# Side-chain replacements in a nanobody against an ABC transporter protein

Our target was an ABC transporter domain-containing protein, possibly a single domain of it.

Target sequence: MSIITLEAVGFQPYGTPILQEISFTVPKGAYLAISGPSGGGKSTLLKLIATLLTPTTGEINFQGKSQSAYPVTEYRRQVSYCFQQPQLFGETVEDNLRFPFEIRQEEFKLEKVRELLRQVDLPERFLDKSILELSGGERQRVALIRNLVFLPQVLLLDEVTVGLDEESKQIVQALIRQVHSQGVTILQVSHDEEDLRQAKGEIKIEGGRLVHESISGQ

Starting nanobody, numbered sequentially rather than by an antibody scheme: EVQLVESGGGVVQPGGSLRLSCAASGSSVNLYLMYWYRQAAGIERELIATIAISGRARYVDSVKGRFTISRDNSENTMYLQMNSLRAEDTGLYYCAAVSIDMGLPSDYWGQGTLVTVSS

Computed backbone of the complex, before any changes:
Amino acid sequence: MSIITLEAVGFQPYGTPILQEISFTVPKGAYLAISGPSGGGKSTLLKLIATLLTPTTGEINFQGKSQSAYPVTEYRRQVSYCFQQPQLFGETVEDNLRFPFEIRQEEFKLEKVRELLRQVDLPERFLDKSILELSGGERQRVALIRNLVFLPQVLLLDEVTVGLDEESKQIVQALIRQVHSQGVTILQVSHDEEDLRQAKGEIKIEGGRLVHESISGQ
Amino acid sequence: EVQLVESGGGVVQPGGSLRLSCAASGSSVNLYLMYWYRQAAGIERELIATIAISGRARYVDSVKGRFTISRDNSENTMYLQMNSLRAEDTGLYYCAAVSIDMGLPSDYWGQGTLVTVSS
Repeated sequence: MSIITLEAVGFQPYGTPILQEISFTVPKGAYLAISGPSGGGKSTLLKLIATLLTPTTGEINFQGKSQSAYPVTEYRRQVSYCFQQPQLFGETVEDNLRFPFEIRQEEFKLEKVRELLRQVDLPERFLDKSILELSGGERQRVALIRNLVFLPQVLLLDEVTVGLDEESKQIVQALIRQVHSQGVTILQVSHDEEDLRQAKGEIKIEGGRLVHESISGQ
Repeated sequence: EVQLVESGGGVVQPGGSLRLSCAASGSSVNLYLMYWYRQAAGIERELIATIAISGRARYVDSVKGRFTISRDNSENTMYLQMNSLRAEDTGLYYCAAVSIDMGLPSDYWGQGTLVTVSS
């Protein structure tokens, strides 16, 4: 069963094509690496899937329906995008981790949040900590678990391990593996060799075109 | 793309009350957090109260019991009821908000409304 389908997707916002004729299918539960040289359109592809950009040609379907047939906020709760340079908002870590509950009008589940903090090697006292006092690696981990408080169906990872020290990178990689093991479909752009090796398949983008795809059956 | 406009400031005697408003306008507005800050002359802005879309409010100690923050999500408007005003409450009061439009958090700031508490 496919969860995402791209049909002849192009993106040419003004005169110069960035992506052309991108077609592929993402099986539910897949973990695919998006590979290729810098500037080849990898992040643009993720942003199109995330509805952060709109295809100029072609169509993207989620669960058999056009992405444009969904209310944008509902689509983005199920197809979640993690930025390379995350922005935290509000005053504290808690402001960020309460957000997913509050936009859903659900009660804050402190123990669930404590578990996520522990999985990324952050102490629970961080909830009260000012976002201005966080290191870049700490900001990345808080932003990532913010997207995981409620598991999406599709997780789009745009170079989320860049700039992390080796220990922090391994913590994030382990979290991504655990999220995938729970059935979440993952598309990840990364230059990191270990990130690429974790993936079970590959979509290679070069010069704005799909030049190779290898989607394994499991 | 979100504009915040404060109103309701003015001159009041010590012990008096004022109600400030912050109206959000623009295209699709999805405000998660809204804040009141104040700035006295020569001092950096200080946060005084926050309110989330859920209604969860927080206050700094200096205004607890005297100020009440609230919001009307249907009108995208936030209020600050200020009672028992003191001279040290004098300052420029700013509205700020975090919008989660298009899945991207963005901070917005108003221009401020002046509150003067004078004997």

None of these binders was made or assayed; the structures and binding effects are all predictions.

## CDR1 and its neighbouring loops

We began with binder Y32→R + V98→E, and predicted affinity went down relative to the starting design, our first template. An aromatic ring in CDR1 and a small hydrophobic side chain in CDR3 both gave way to charges. Neither design could be placed reliably on the target, so contacts could not explain the loss.

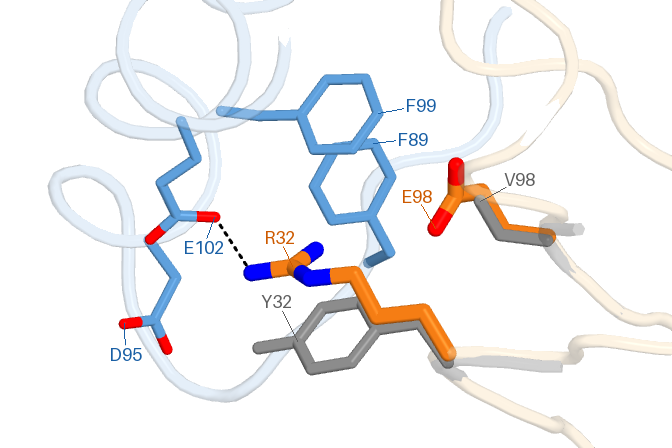
Y32→R + V98→E near target F89, D95, F99 and E102, with the old binder laid onto the new pose, old side chains gray, new ones orange and target residues blue. Throughout, dashed lines are the polar contacts of just the one model drawn; the discussion ignores those that don't recur across predictions.

When Y32→D + P105→L was introduced, the modelled complex was weaker than the template's. Here the binder's ring became a short acid, and CDR3 lost a proline's backbone constraint. The binding geometry was again uncertain.

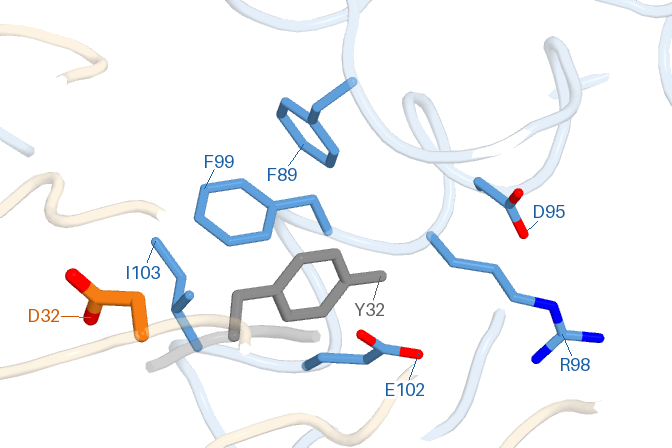
Y32→D near target F89, D95, F99 and E102.

The Y32→L + R58→Q mutant was expected to bind less avidly than the template. Leucine kept hydrophobic bulk at binder position 32 without the ring or hydroxyl, while glutamine removed a positive charge from CDR2. We had no dependable structure to suggest which mattered.

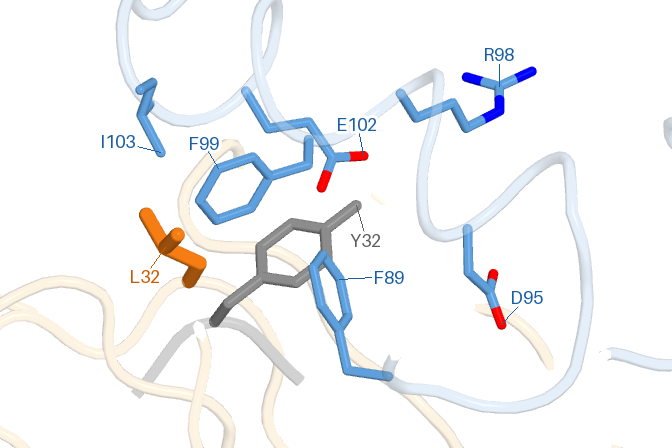
Y32→L near target F89, D95, F99 and E102.

With Y32→I + L33→N, interaction with the target was predicted to be disfavoured. These adjacent CDR1 positions became branched and polar, respectively, and their contacts remained unresolved.

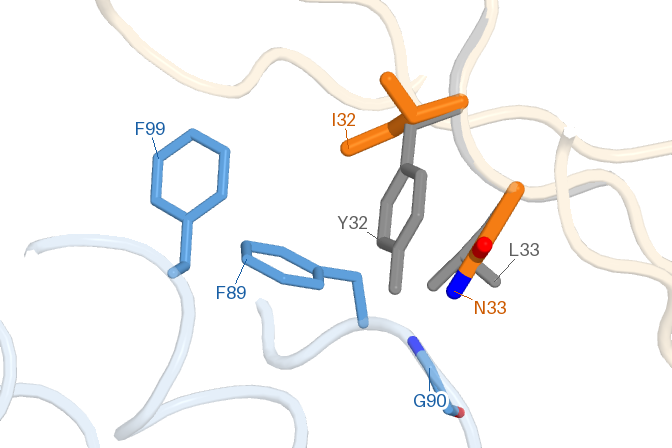
Y32→I + L33→N near target F89, G90 and F99, with the old binder laid onto the new pose.

Predicted affinity for Y35→Q + R58→K went down. Another CDR1 ring became an amide, while CDR2 kept its charge on a different side chain. There were no trustworthy contacts to interpret, and the starting design remained the template.

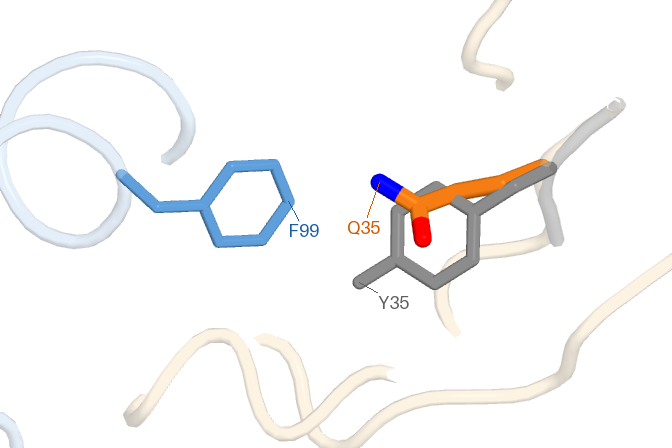
Y35→Q near target F99, with the old binder laid onto the new pose.

When N30→I + R58→K was introduced, the computed complex was far tighter, and we now had a credible pose. Binder I30, a hydrophobic residue replacing a CDR1 amide, only grazed target I103. Binder K58 formed a salt bridge with D95 on a target helix. That charge pairing plausibly helped, but the earlier contacts were unknown and neither replacement was tried alone. Both went into the new template.

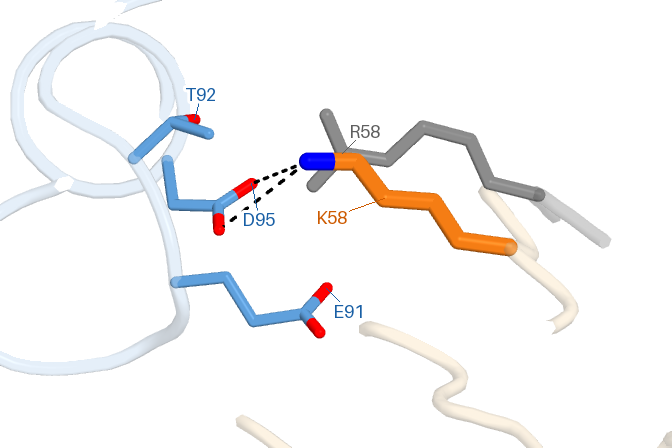
R58→K near target E91, T92 and D95.

## CDR3 and the surrounding contacts

The P105→L mutant was expected to bind far less avidly than this template. The binder's proline had rested against target Q87. Leucine reached both Q87 and F89 in that target loop, and binder L33 also gained contact with F89. So the contacts alone did not explain the loss. Perhaps the proline ring held CDR3 in a useful shape.

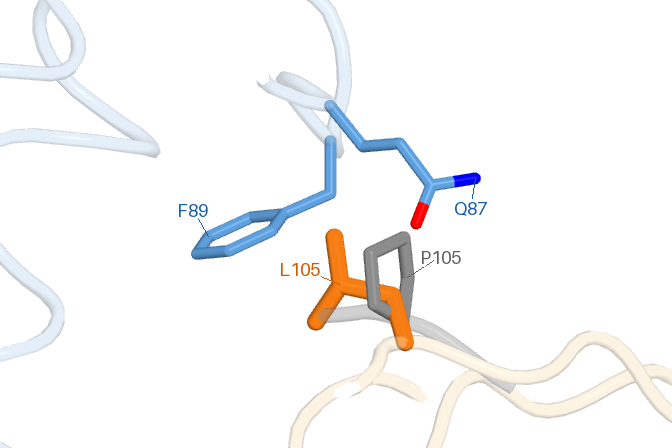
P105→L near target Q87 and F89.

With R56→K + L104→N, the predicted interaction was strongly disfavoured. In the template, binder R56 in CDR2 formed salt bridges with target D95 and E102 and lay against target R98 despite their like charges. Binder L104 in CDR3 leaned on target F83. The variant could not be positioned with confidence. Lysine may have been less able to span the acids, or asparagine too polar for the phenyl ring. Neither was kept.

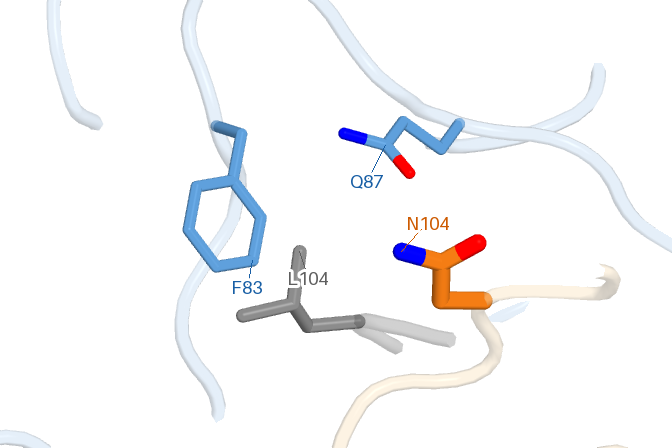
L104→N near target F83 and Q87, with the variant laid onto the earlier design's pose.

Predicted affinity for I100→V + M102→G went up. In CDR3, binder I100 had touched target F89 and F99, whereas the smaller valine met target F99 and I103. Binder M102 had nestled against target A50, L52, R76 and Y81, whereas glycine made a backbone hydrogen bond to R76.

The pose shifted too. Binder L33 gained packing against target D95, and binder Y35 against target G90 and E91. Meanwhile, binder S54, K58 and D101 lost their polar links to target E102, D95 and R76, respectively. A less bulky loop may have let the nanobody settle better overall. The pair joined the template together.

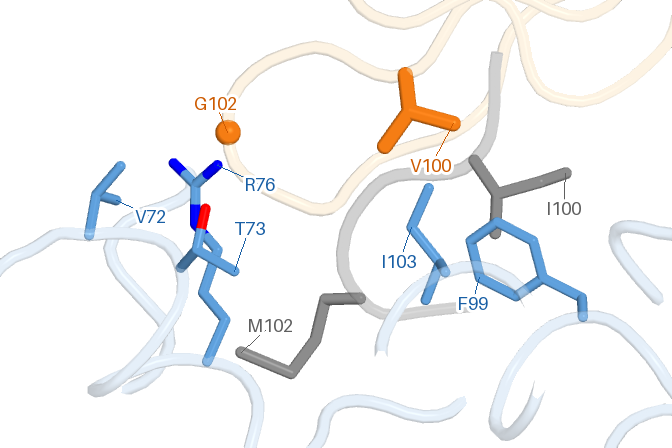
I100→V + M102→G near target T73, R76, F99 and I103, with the old binder laid onto the new pose.

When L33→R + G103→F was introduced, the modelled complex was far weaker. Binder L33 had sat against target D95, and the backbone of binder G103 had hydrogen-bonded to target T73. You might expect arginine to suit a nearby aspartate, but no reliable pose emerged. Either large side chain could have crowded the interface, or CDR3 may have needed glycine's flexibility. The template stood.

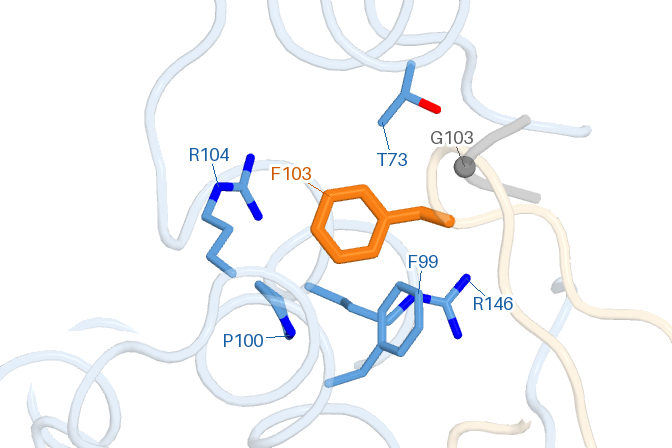
G103→F near target T73, F99 and R146, with the variant laid onto the earlier design's pose.

The L33→M + G102→E mutant was expected to bind far less avidly than the template. Binder position 33 moved from target D95 to G90. At binder position 102, the backbone hydrogen bond to target R76 disappeared, and the glutamate merely brushed that arginine without forming a salt bridge.

In the shifted pose, binder Y35 and Y37 lost their contacts with target E91. Binder K58 traded target E94 for D95 and T92, and binder S54 regained its hydrogen bond to target E102. Those gains apparently did not compensate, and neither replacement was retained.

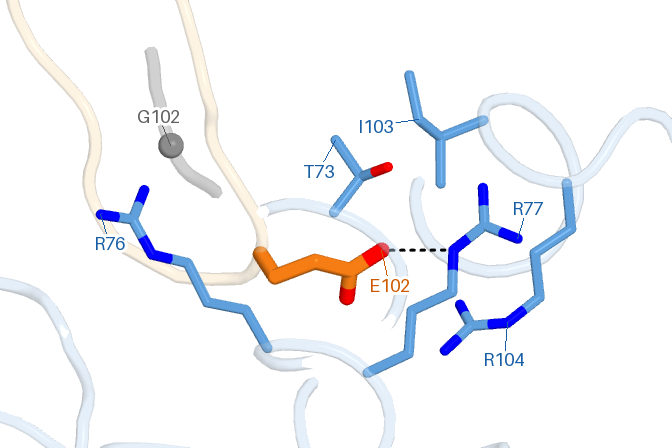
G102→E near target T73, R76 and R77, with the old binder laid onto the new pose.

## The target's acidic helix and F89 loop

With R56→H, the computed interaction was strongly disfavoured. Histidine still lay against target R98 and hydrogen-bonded to target E94 and R98, but arginine's salt bridges to target D95 and E102 were gone. Binder A52 and S54 gained contacts with target E102, while binder Y32 lost its hydrogen bond there, and CDR3 lost contacts with target T73 and R76. Together with the lysine variant, this suggested that binder position 56 needed arginine's reach and broad charged tip. Arginine stayed.

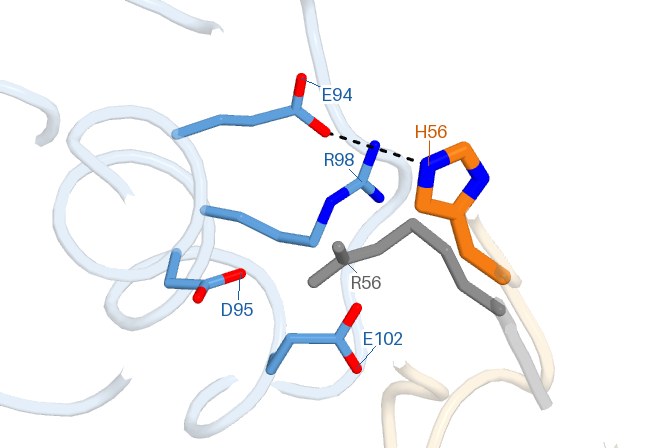
R56→H near target E94, D95, R98 and E102.

Predicted affinity for D107→Y went up. The binder's CDR3 aspartate had scarcely reached target F89 and G90, whereas tyrosine hydrogen-bonded to the G90 backbone. Its longer, uncharged side chain probably suited this loop better. Elsewhere, binder S54 bonded to target E102, binder V100 met target F89, and binder K58 switched its salt bridge from target E94 to D95. Binder Y35 and Y37 lost contacts with target G90 and E91, respectively. We carried Y107 into the template.

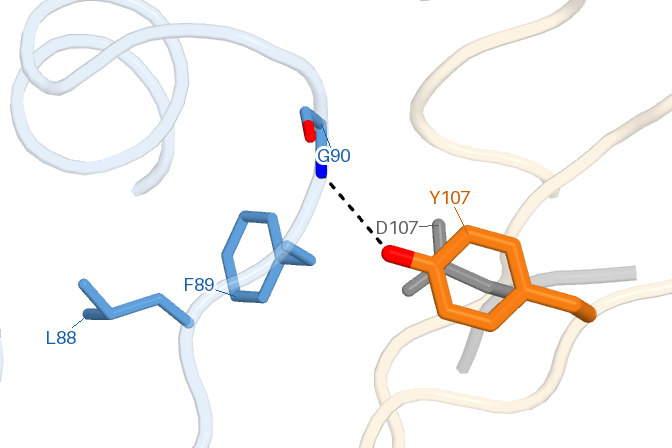
D107→Y near target L88, F89 and G90.

When I53→R + K58→Q was introduced, the predicted complex was far weaker. In CDR2, binder I53 had rested against target E102, and binder K58 had paired with target D95. Neutral glutamine could not keep that salt bridge, and arginine may have fitted poorly in isoleucine's place. With the variant's placement uncertain, both explanations remained guesses. The template was unchanged.

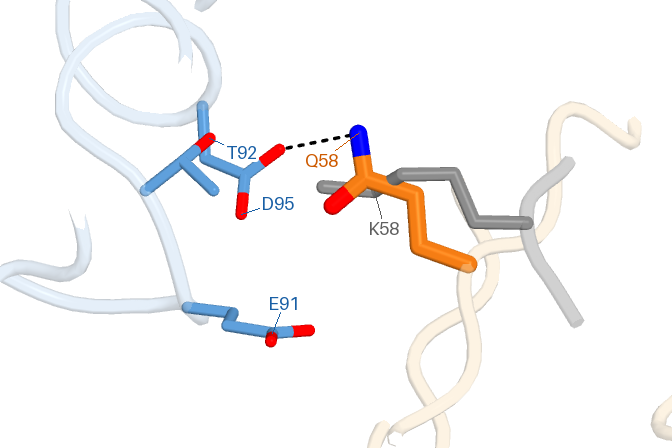
K58→Q near target E91, T92 and D95.

The P105→I mutant was expected to bind less avidly than the template. Binder P105 had touched target F89, and isoleucine touched both Q87 and F89. Binder L33 moved from target D95 to F89, binder L104 lost target Q87, and binder Y107 lost its hydrogen bond to target G90. As with leucine, wider local contact brought no predicted benefit, consistent with proline positioning its CDR3 neighbours. Proline was kept.

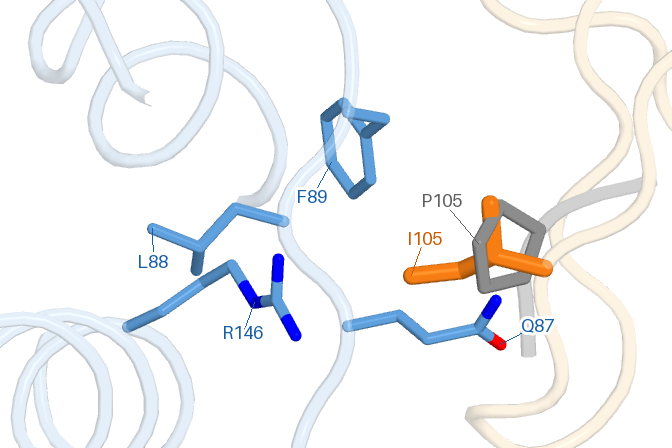
P105→I near target Q87, L88, F89 and R146.

## The whole interface

The best design carried N30→I + R58→K + I100→V + M102→G + D107→Y. It was predicted to bind far better than the start, with a confidently modelled interface.

Its sequence: EVQLVESGGGVVQPGGSLRLSCAASGSSVILYLMYWYRQAAGIERELIATIAISGRAKYVDSVKGRFTISRDNSENTMYLQMNSLRAEDTGLYYCAAVSVDGGLPSYYWGQGTLVTVSS

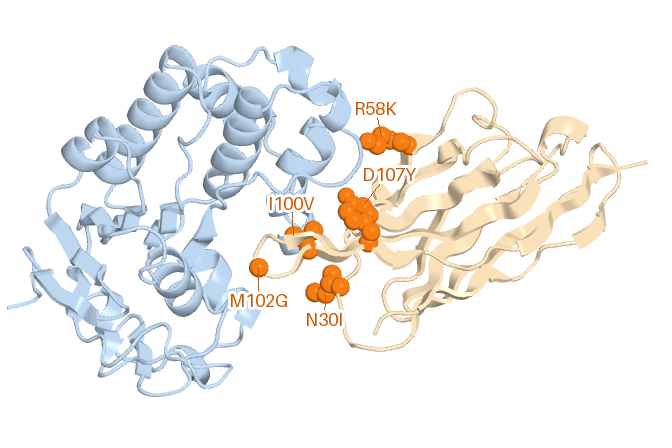
The final complex, with the target pale blue, the binder pale orange and side chains that differ from the start as orange spheres.

So what did this target want? Along its acidic helix, the predictions favoured arginine at binder position 56, spanning target D95 and E102, and lysine at 58, pairing with D95. Binder L33 and I53 supplied packing, and binder S54 a hydroxyl for target E102. Binder Y32 combined both kinds of chemistry, lying against target F89, F99 and E102 while hydrogen-bonding to E102 and the helix backbone. Every variant lacking it fared worse, although each also carried a second replacement.

In CDR3, the predictions favoured hydrophobic V100 and L104 against the target's phenylalanines, acidic D101 opposite target R76, proline at 105, and a tyrosine at 107 reaching the target's G90 backbone. Binder V100 with G102, like I30 with K58, was supported only as a pair.

The predictions argued against histidine at binder position 56 and leucine or isoleucine at 105. More tentatively, because those replacements came in pairs, they favoured keeping binder L33, preserving the positive charge at 58, and avoiding larger side chains in place of the glycines at 102 and 103.